# Fitting a nanobody to a methionine-rich surface

How does a binder grip a surface made largely of flexible, greasy side chains? This site on a polyketide cyclase/dehydrase is rich in methionine, and many of its hydrogen-bonding groups belong to the backbone. All structures and binding effects here are computed, and none is measured.

Target: MALAKVSKEFPVAPDRVWTVLTDPHRFEQWLTVHTKWKELPPAQLSAGATMTEVLSIMGMANTITFTVVDYDAPNTTKFSGTGMAGAQISFTLTVTPQGDNNSLVTIDAEFISQMMVGAIGGAIERASTRELDASLTKLAGLLA

Starting nanobody: EVQLVESGGGLVQAGGSLRLSCVASGITVEKAMLAWYRQPPGNERDWVATIFLDLTSYADSVKGRFTVSRDNAKNTLYLQMNSLEPEDTATYYCWDYSNDIWGQGTLVTVSS

In silico complex, binder last:
């Protein structure tokens, strides 16, 4: 199992953060692990929606069909899917208000596969953490 | 086109050793994330070992007995299997992470 959890405070109202954070058409602008969509997602997400995304970590591409398994606007949403060789992948996006004009954004990534143990699991965990931290910095730039 | 071809399987007595090969084309094994899986008779495929760059990982059941390696000049992935047990009897497959491509498999039978 590989786990990556990153957080960043944004001087931006929670609703505005939520709108950008959860718009899949904007992922190419800030989410560094995003490569492309194979099936364009709906403009508005809802529980049960599906989307097919190519992600890249450590230069390794993986095609995943995600299902939105939880959509609690404007607070949290979770996408879950199965990648190649049965790897289970989920992302949880959370916006926590820090007052009217401040937000804490948290991204939780979970990768479950038999091969994500030992040194390789650790490398994926570190790389994912670096990528998601960089992604939040880019997202802050979009919202500035 | 990516292809993986396993070879080197056969019948071996318990306690013996065997080296499997996986010859790749359409990818460069030096830069690929590659794995060995095995499918025991009547069961699903189980992960055995992974190699990526200078990193390796092993399933607990094979740790200390199996070694994954590669020869970049021959574009070939290897699995050295030592101290074989009857429970290691399976069809062994190599797998390329990025393309989700499997080889045809090579059968290993370990007799008691």
């Amino acid at each position: 199992m590989a786990l990556a959890k990153v957080s960043k405070e944004f001087p931006v109202a929670p609703d505005r953060v939520w709108t950008v954070l959860t718009d899949p058409h904007r992922f190419e602008q800030w989410l560094t692990v995003h490569t492309k969509w194979k099936e364009l997602p709906p403009a508005q997400l809802s529980a049960g929606a599906t989307m097919t995304e190519v992600l890249s970590i450590m230069g390794m591409a993986n095609t995943i069909t995600f299902t939105v398994v939880d959509y609690d606007a404007p607070n949290t949403t979770k996408f879950s899917g199965t990648g190649m060789a049965g790897a289970q992948i989920s992302f949880t996006l959370t916006v926590t208000p820090q007052g009217d004009n401040n937000s804490l954004v948290t991204i939780d990534a979970e990768f479950i596969s038999q091969m994500m143990v030992g040194a390789i699991g650790g490398a994926i965990e570190r790389a994912s953490t670096r990528e998601l931290d960089a992604s939040l910095t880019k997202l802050a730039g979009l919202l500035a | 086109e990516v292809q993986l071809v396993e070879s080197g399987g056969g019948l071996v007595q318990a306690g013996g050793s065997l080296r499997l090969s996986c010859v790749a084309s359409g990818i460069t094994v030096e830069k690929a994330m590659l794995a060995w899986y095995r499918q025991p008779p009547g069961n699903e495929r189980d992960w055995v070992a992974t190699i990526f760059l200078d990193l390796t990982s092993y399933a607990d059941s094979v740790k200390g007995r199996f070694t994954v390696s590669r020869d970049n000049a021959k574009n070939t992935l290897y699995l050295q299997m030592n101290s074989l047990e009857p429970e290691d009897t399976a069809t062994y497959y190599c797998w390329d992470y990025s393309n989700d491509i499997w080889g045809q498999g090579t059968l290993v039978t370990v007799s008691s």

Numbering is sequential along each chain. Every mutation is in the binder, and each mutant is built from and compared with the best design so far, called the reference.

## T56L

What happens to predicted affinity when T56L is introduced? It falls. T56, in CDR2, only grazes target A119 and I120, and the leucine mutant cannot be placed reliably on the target. Such light contact does not explain the loss.

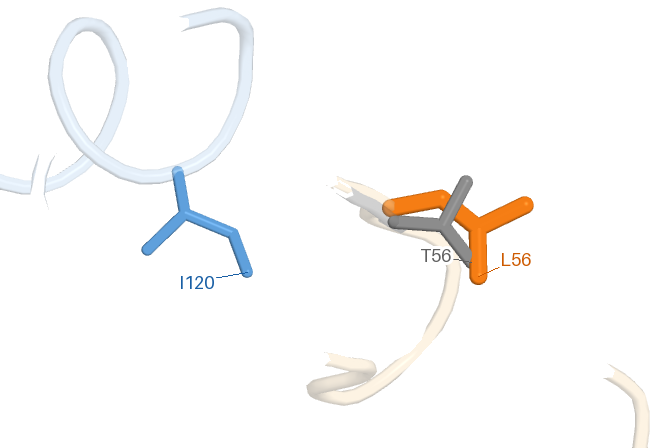
T56L beside target I120, with the old side chain gray, the new one orange and target residues blue. Dashes in these pictures mark polar contacts in a single prediction; only those that persist from model to model count as bonds in the text.

## L55W, S57Y and Y97W

What is the expected outcome of L55W, S57Y and Y97W? Probably much diminished binding. In CDR2, L55 and S57 lie against target I120, and S57 hydrogen-bonds to the backbone of target V117 and I120. In CDR3, Y97 meets target M60, N62 and M115. No dependable complex emerges, perhaps because all three replacements add bulk.

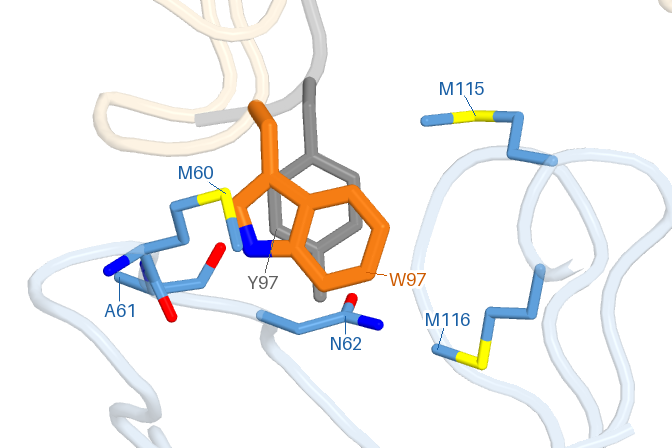
Y97W with target M60, N62 and M115.

## S57M, W95V and Y97A

Do S57M, W95V and Y97A improve predicted binding? No, it worsens, and the pose is uncertain. The mutant gives up the S57 hydroxyl and two CDR3 aromatics, including W95, which covers target M84, A85 and M115. These losses cannot be weighed separately.

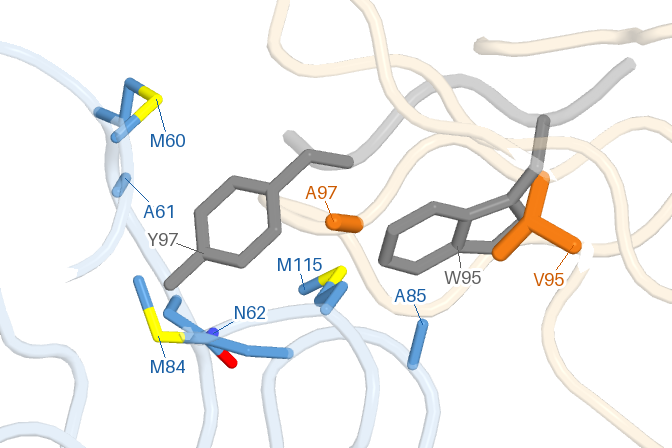
Y97A and W95V with target M60, M84 and M115.

## S98Y

Is S98Y a predicted gain or loss? Seemingly a loss. This CDR3 serine brushes target M60, A61 and M84. With tyrosine the model finds no convincing fit, possibly for lack of room.

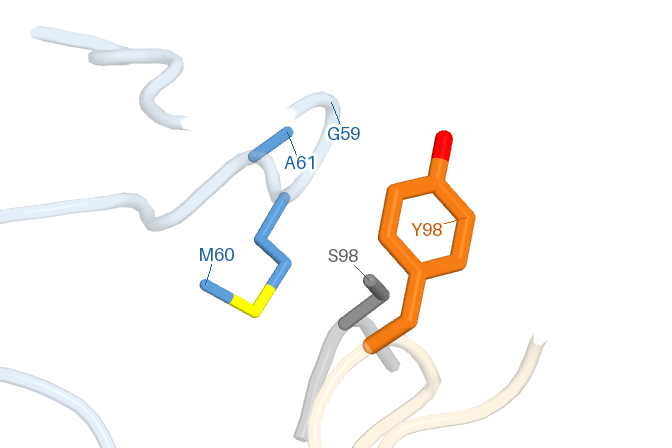
S98Y with target G59, M60 and A61.

## I51P, L55I and Y97L

What is the computed outcome of I51P, L55I and Y97L? A large reduction, with no trustworthy pose. I51 has no persistent target contact, but proline could distort CDR2. Meanwhile L55I reshapes a contact with target I120, and Y97L removes the ring beside target M60 and M115.

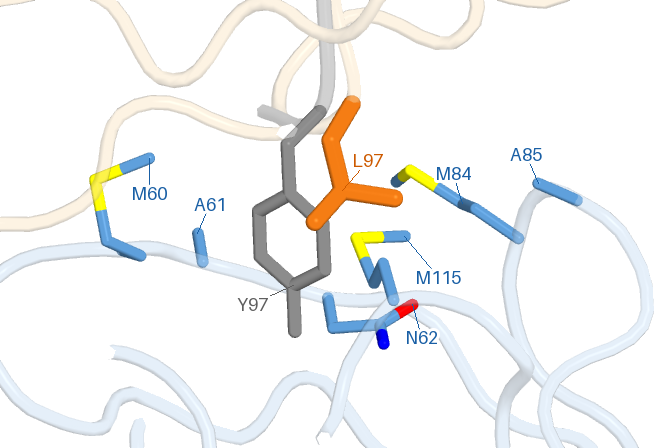
Y97L laid onto the reference pose, with target M60, N62 and M115.

## F52L, L55I, S57I and W95Y

What happens to predicted affinity with F52L, L55I, S57I and W95Y? It falls. F52, in CDR2, rests on target M58 and M60, while isoleucine at 57 cannot make serine's side-chain hydrogen bonds. With four changes and an unresolved pose, the cause stays open.

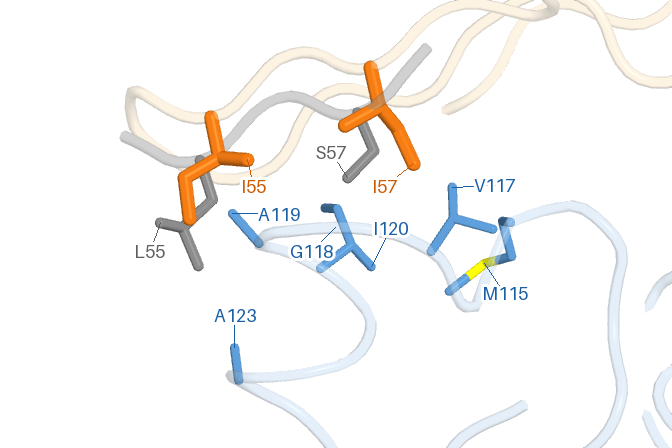
S57I and L55I with target V117, A119 and I120.

## W95Q

What is the expected outcome of W95Q? Probably improved binding, and this mutant becomes the reference. Tryptophan covers target M84, A85 and M115, whereas glutamine only skims the last two. Binder Y97 now reaches target M84 and A85, and binder S98 hydrogen-bonds to the backbone of target A61, although framework W47 loses its backbone bond to target Q114. The smaller side chain may let CDR3 settle closer.

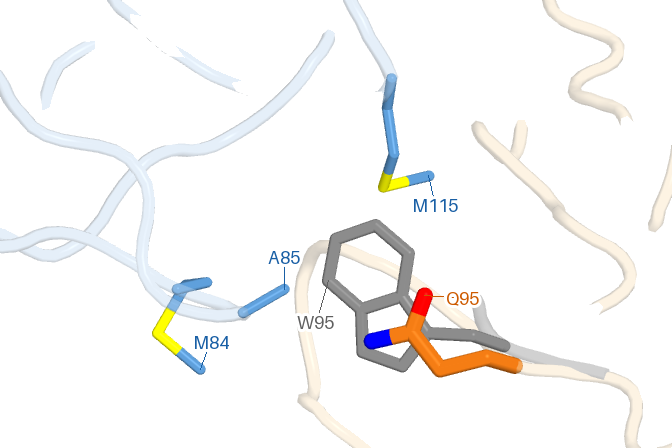
W95Q with target M84, A85 and M115.

## F52R, L55F, Y97W and D100A

Do F52R, L55F, Y97W and D100A improve predicted binding? No, it is far worse, with no credible placement. The mutant brings charge to the contact with target M58 and M60, enlarges two interface residues, and trims D100, which leans on target M84 from CDR3. Any of these could contribute.

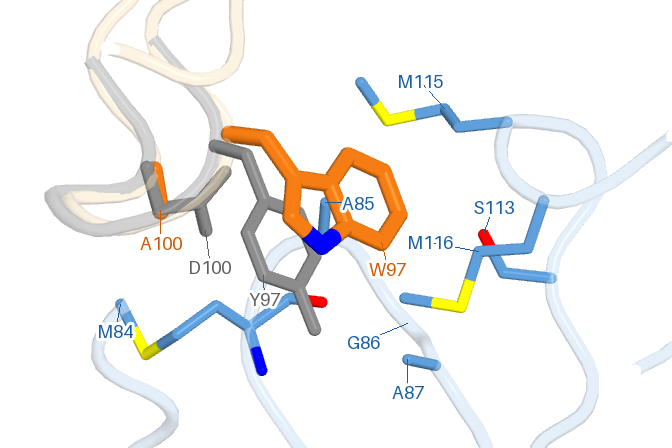
Y97W and D100A laid onto the reference pose, with target M84, A85 and M115.

## Y97F

Is Y97F a predicted gain or loss? Seemingly neither, so the reference stays. Phenylalanine keeps target M60, N62, M115 and M116 but loses M84, A85 and the hydrogen bond to N62. The hydroxyl appears dispensable.

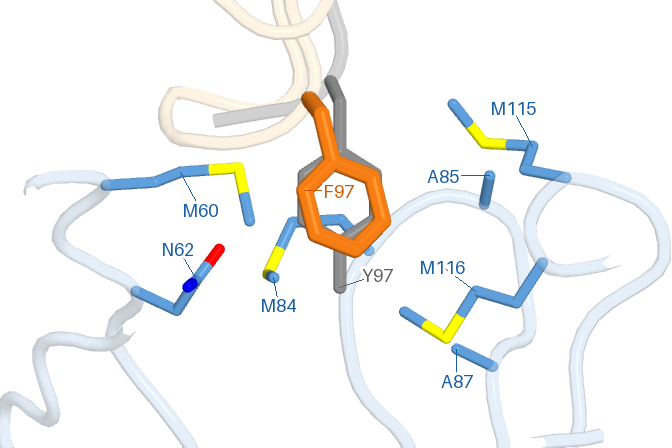
Y97F with target M60, N62, M115 and M116.

## T50N, T56A, S57G and Y97F

What is the computed outcome of T50N, T56A, S57G and Y97F? A large reduction, leaving the pose in doubt. Since Y97F alone is tolerated, suspicion falls on CDR2. There asparagine replaces a threonine nestled against target M115 and I120, and glycine removes the hydroxyl bonded to the backbone of target V117.

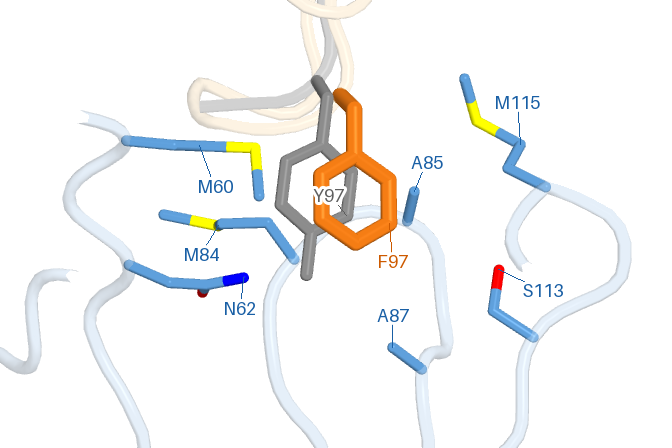
Y97F with target M60, N62 and M115.

## S57E

What happens to predicted affinity with S57E? It holds steady, and the mutation is set aside. Serine bonds to the backbone of target V117. Glutamate bonds to that of A119 instead and lies along V117, G118 and I120, apparently an even trade.

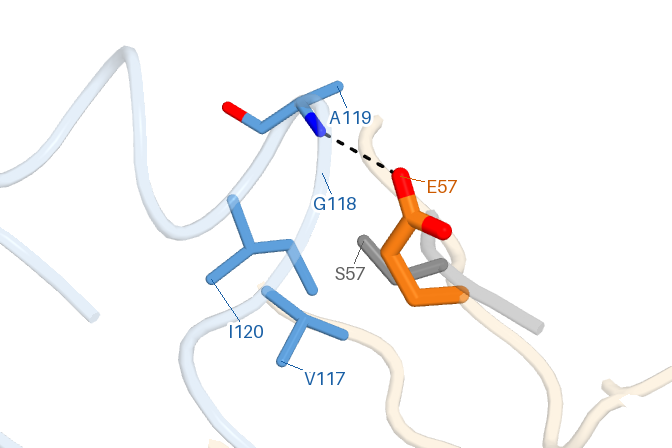
S57E with target V117, G118, A119 and I120.

## N99H

What is the expected outcome of N99H? Probably unchanged binding, so the reference stands. This CDR3 asparagine just reaches target M84, and histidine makes no lasting contact, leaving little at stake.

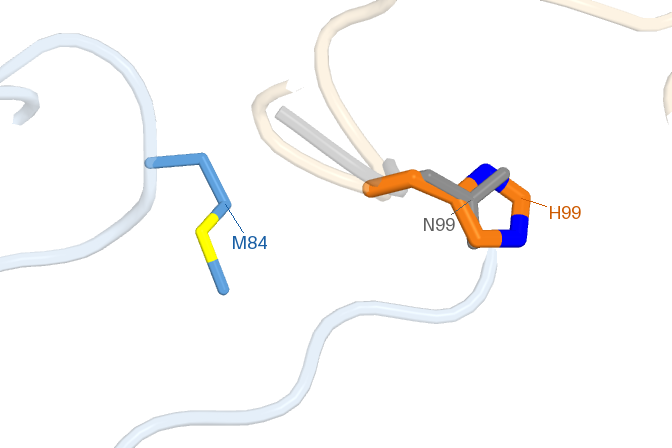
N99H with target M84.

## L53R, Y97F and N99H

Do L53R, Y97F and N99H improve predicted binding? Yes, greatly, and all three enter the reference. In CDR2, L53 hardly meets target M58, whereas arginine lies against it and hydrogen-bonds to its backbone. F97 touches target A87 and bonds through its own backbone to target N62, while H99 stays peripheral. Binder T50 also gains a bond to the backbone of target M115. The other two mutations are neutral singly, so L53R is the likeliest driver, but it is never tested alone.

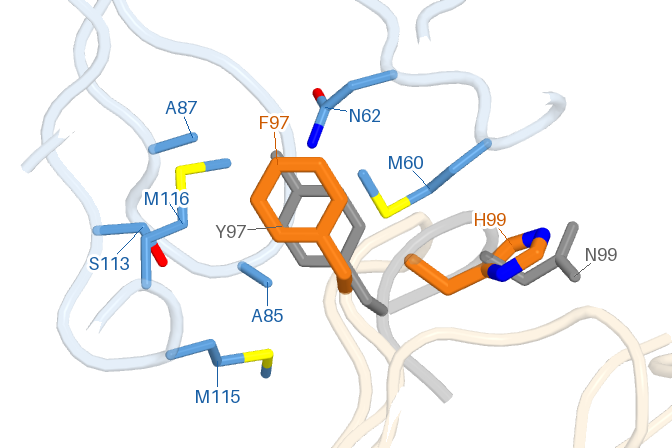
Y97F and N99H with target N62, A85, A87 and M115.

## Q95Y

Is Q95Y a predicted gain or loss? Seemingly a heavy loss. Glutamine now sits against target A85 and M115, and tyrosine keeps only A85. Binder M33, A35 and Y37 lose contact with target M116, M115 and Q114, respectively. Binder W47 regains the bond to target Q114 that it has with tryptophan at 95, suggesting that either aromatic shifts the binder into a poorer seat.

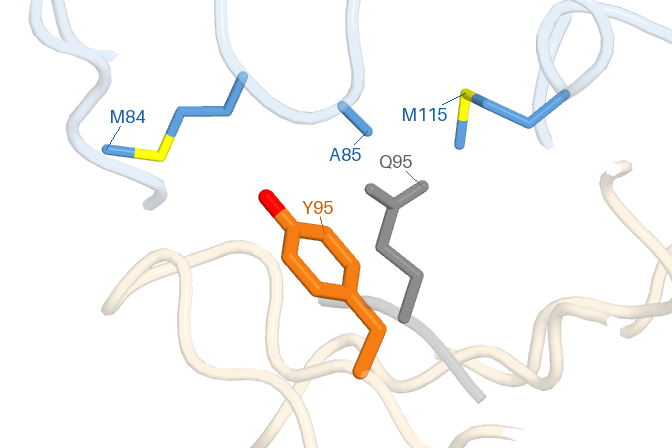
Q95Y with target M84, A85 and M115.

## F52R, F97Y and H99Y

What is the computed outcome of F52R, F97Y and H99Y? A large reduction, with no reliable complex. Tyrosine at 97 is tolerated earlier, and position 99 is marginal. That suggests arginine suits target M58 and M60 poorly from position 52, though no mutant isolates it.

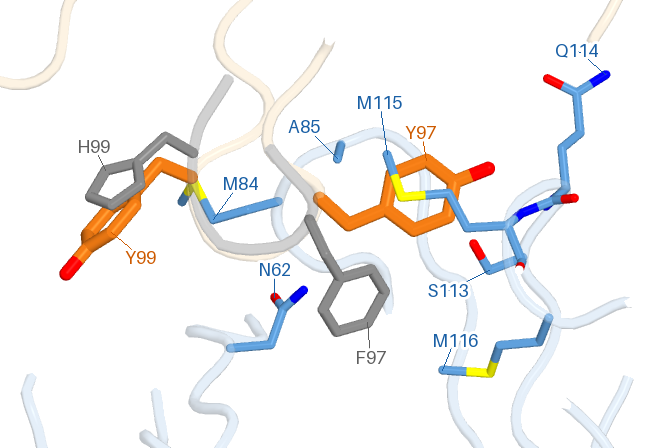
F97Y and H99Y laid onto the reference pose, with target N62, M84 and M115.

## L55T, Q95L, F97I and D100M

What happens to predicted affinity with L55T, Q95L, F97I and D100M? It falls sharply, and the placement is uncertain. L55 covers target A119 and I120, Q95 and F97 both meet target M115, and D100 bonds to the backbone of target A85. Disturbing them together leaves no single culprit.

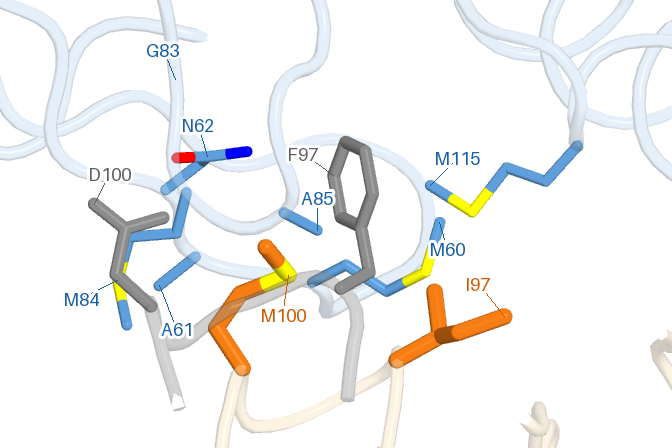
F97I and D100M with target M60, M84, A85 and M115.

## T28D, A32S, F52L and S57E

What is the expected outcome of T28D, A32S, F52L and S57E? Probably improved binding, and all four are kept. CDR1 positions 28 and 32 make no steady contact before or after. L52 retains target M58 and M60 and adds I120 and I124, although binder M33 and F97 let go of M60. E57 again trades the backbone of target V117 for that of A119. Leucine's added contacts could explain the gain, but the mutations are not separated.

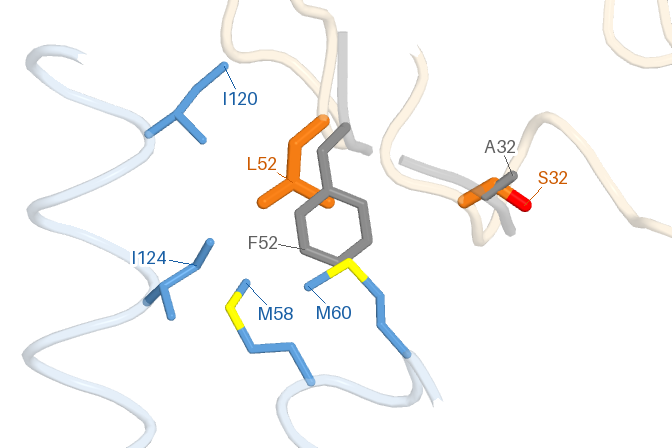
F52L and A32S with target M58, M60, I120 and I124.

## What the predictions favor

This last mutant is the best overall, with a confidently modelled interface and predicted binding far better than the start. It carries T28D, A32S, F52L, L53R, S57E, W95Q, Y97F and N99H.

Final nanobody: EVQLVESGGGLVQAGGSLRLSCVASGIDVEKSMLAWYRQPPGNERDWVATILRDLTEYADSVKGRFTVSRDNAKNTLYLQMNSLEPEDTATYYCQDFSHDIWGQGTLVTVSS

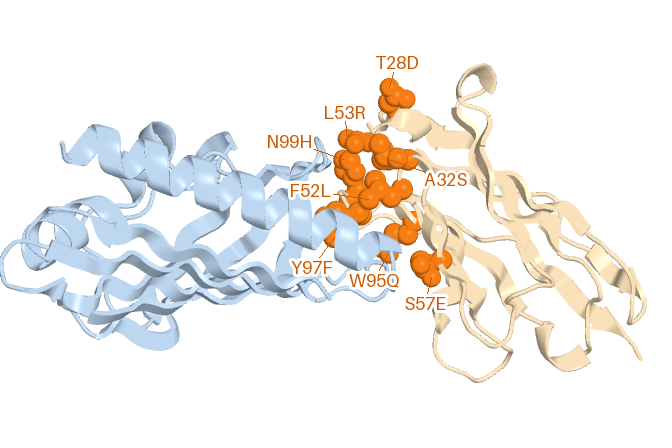
The final complex, with the target pale blue, the binder pale orange and changed side chains as orange spheres.

The predictions favor nonpolar cover over two target patches. Binder M33, A35, T50 and F97 surround target M115, with framework W47 against neighboring Q114 and V117. Binder L52 and L55 cover target I120, with L52 also reaching M58 and M60. Position 97 accepts phenylalanine or tyrosine, while 95 does best with glutamine.

Polar side chains fit where they can reach the target's backbone: binder R53 at M58, E57 (or serine) near V117 to A119, S98 at A61 and D100 at A85.

The predictions argue against bulky aromatics at 95, tyrosine at 98 and leucine at 56. Arginine at 52, and tryptophan or a nonaromatic residue at 97, also look risky, though they appear only alongside other mutations.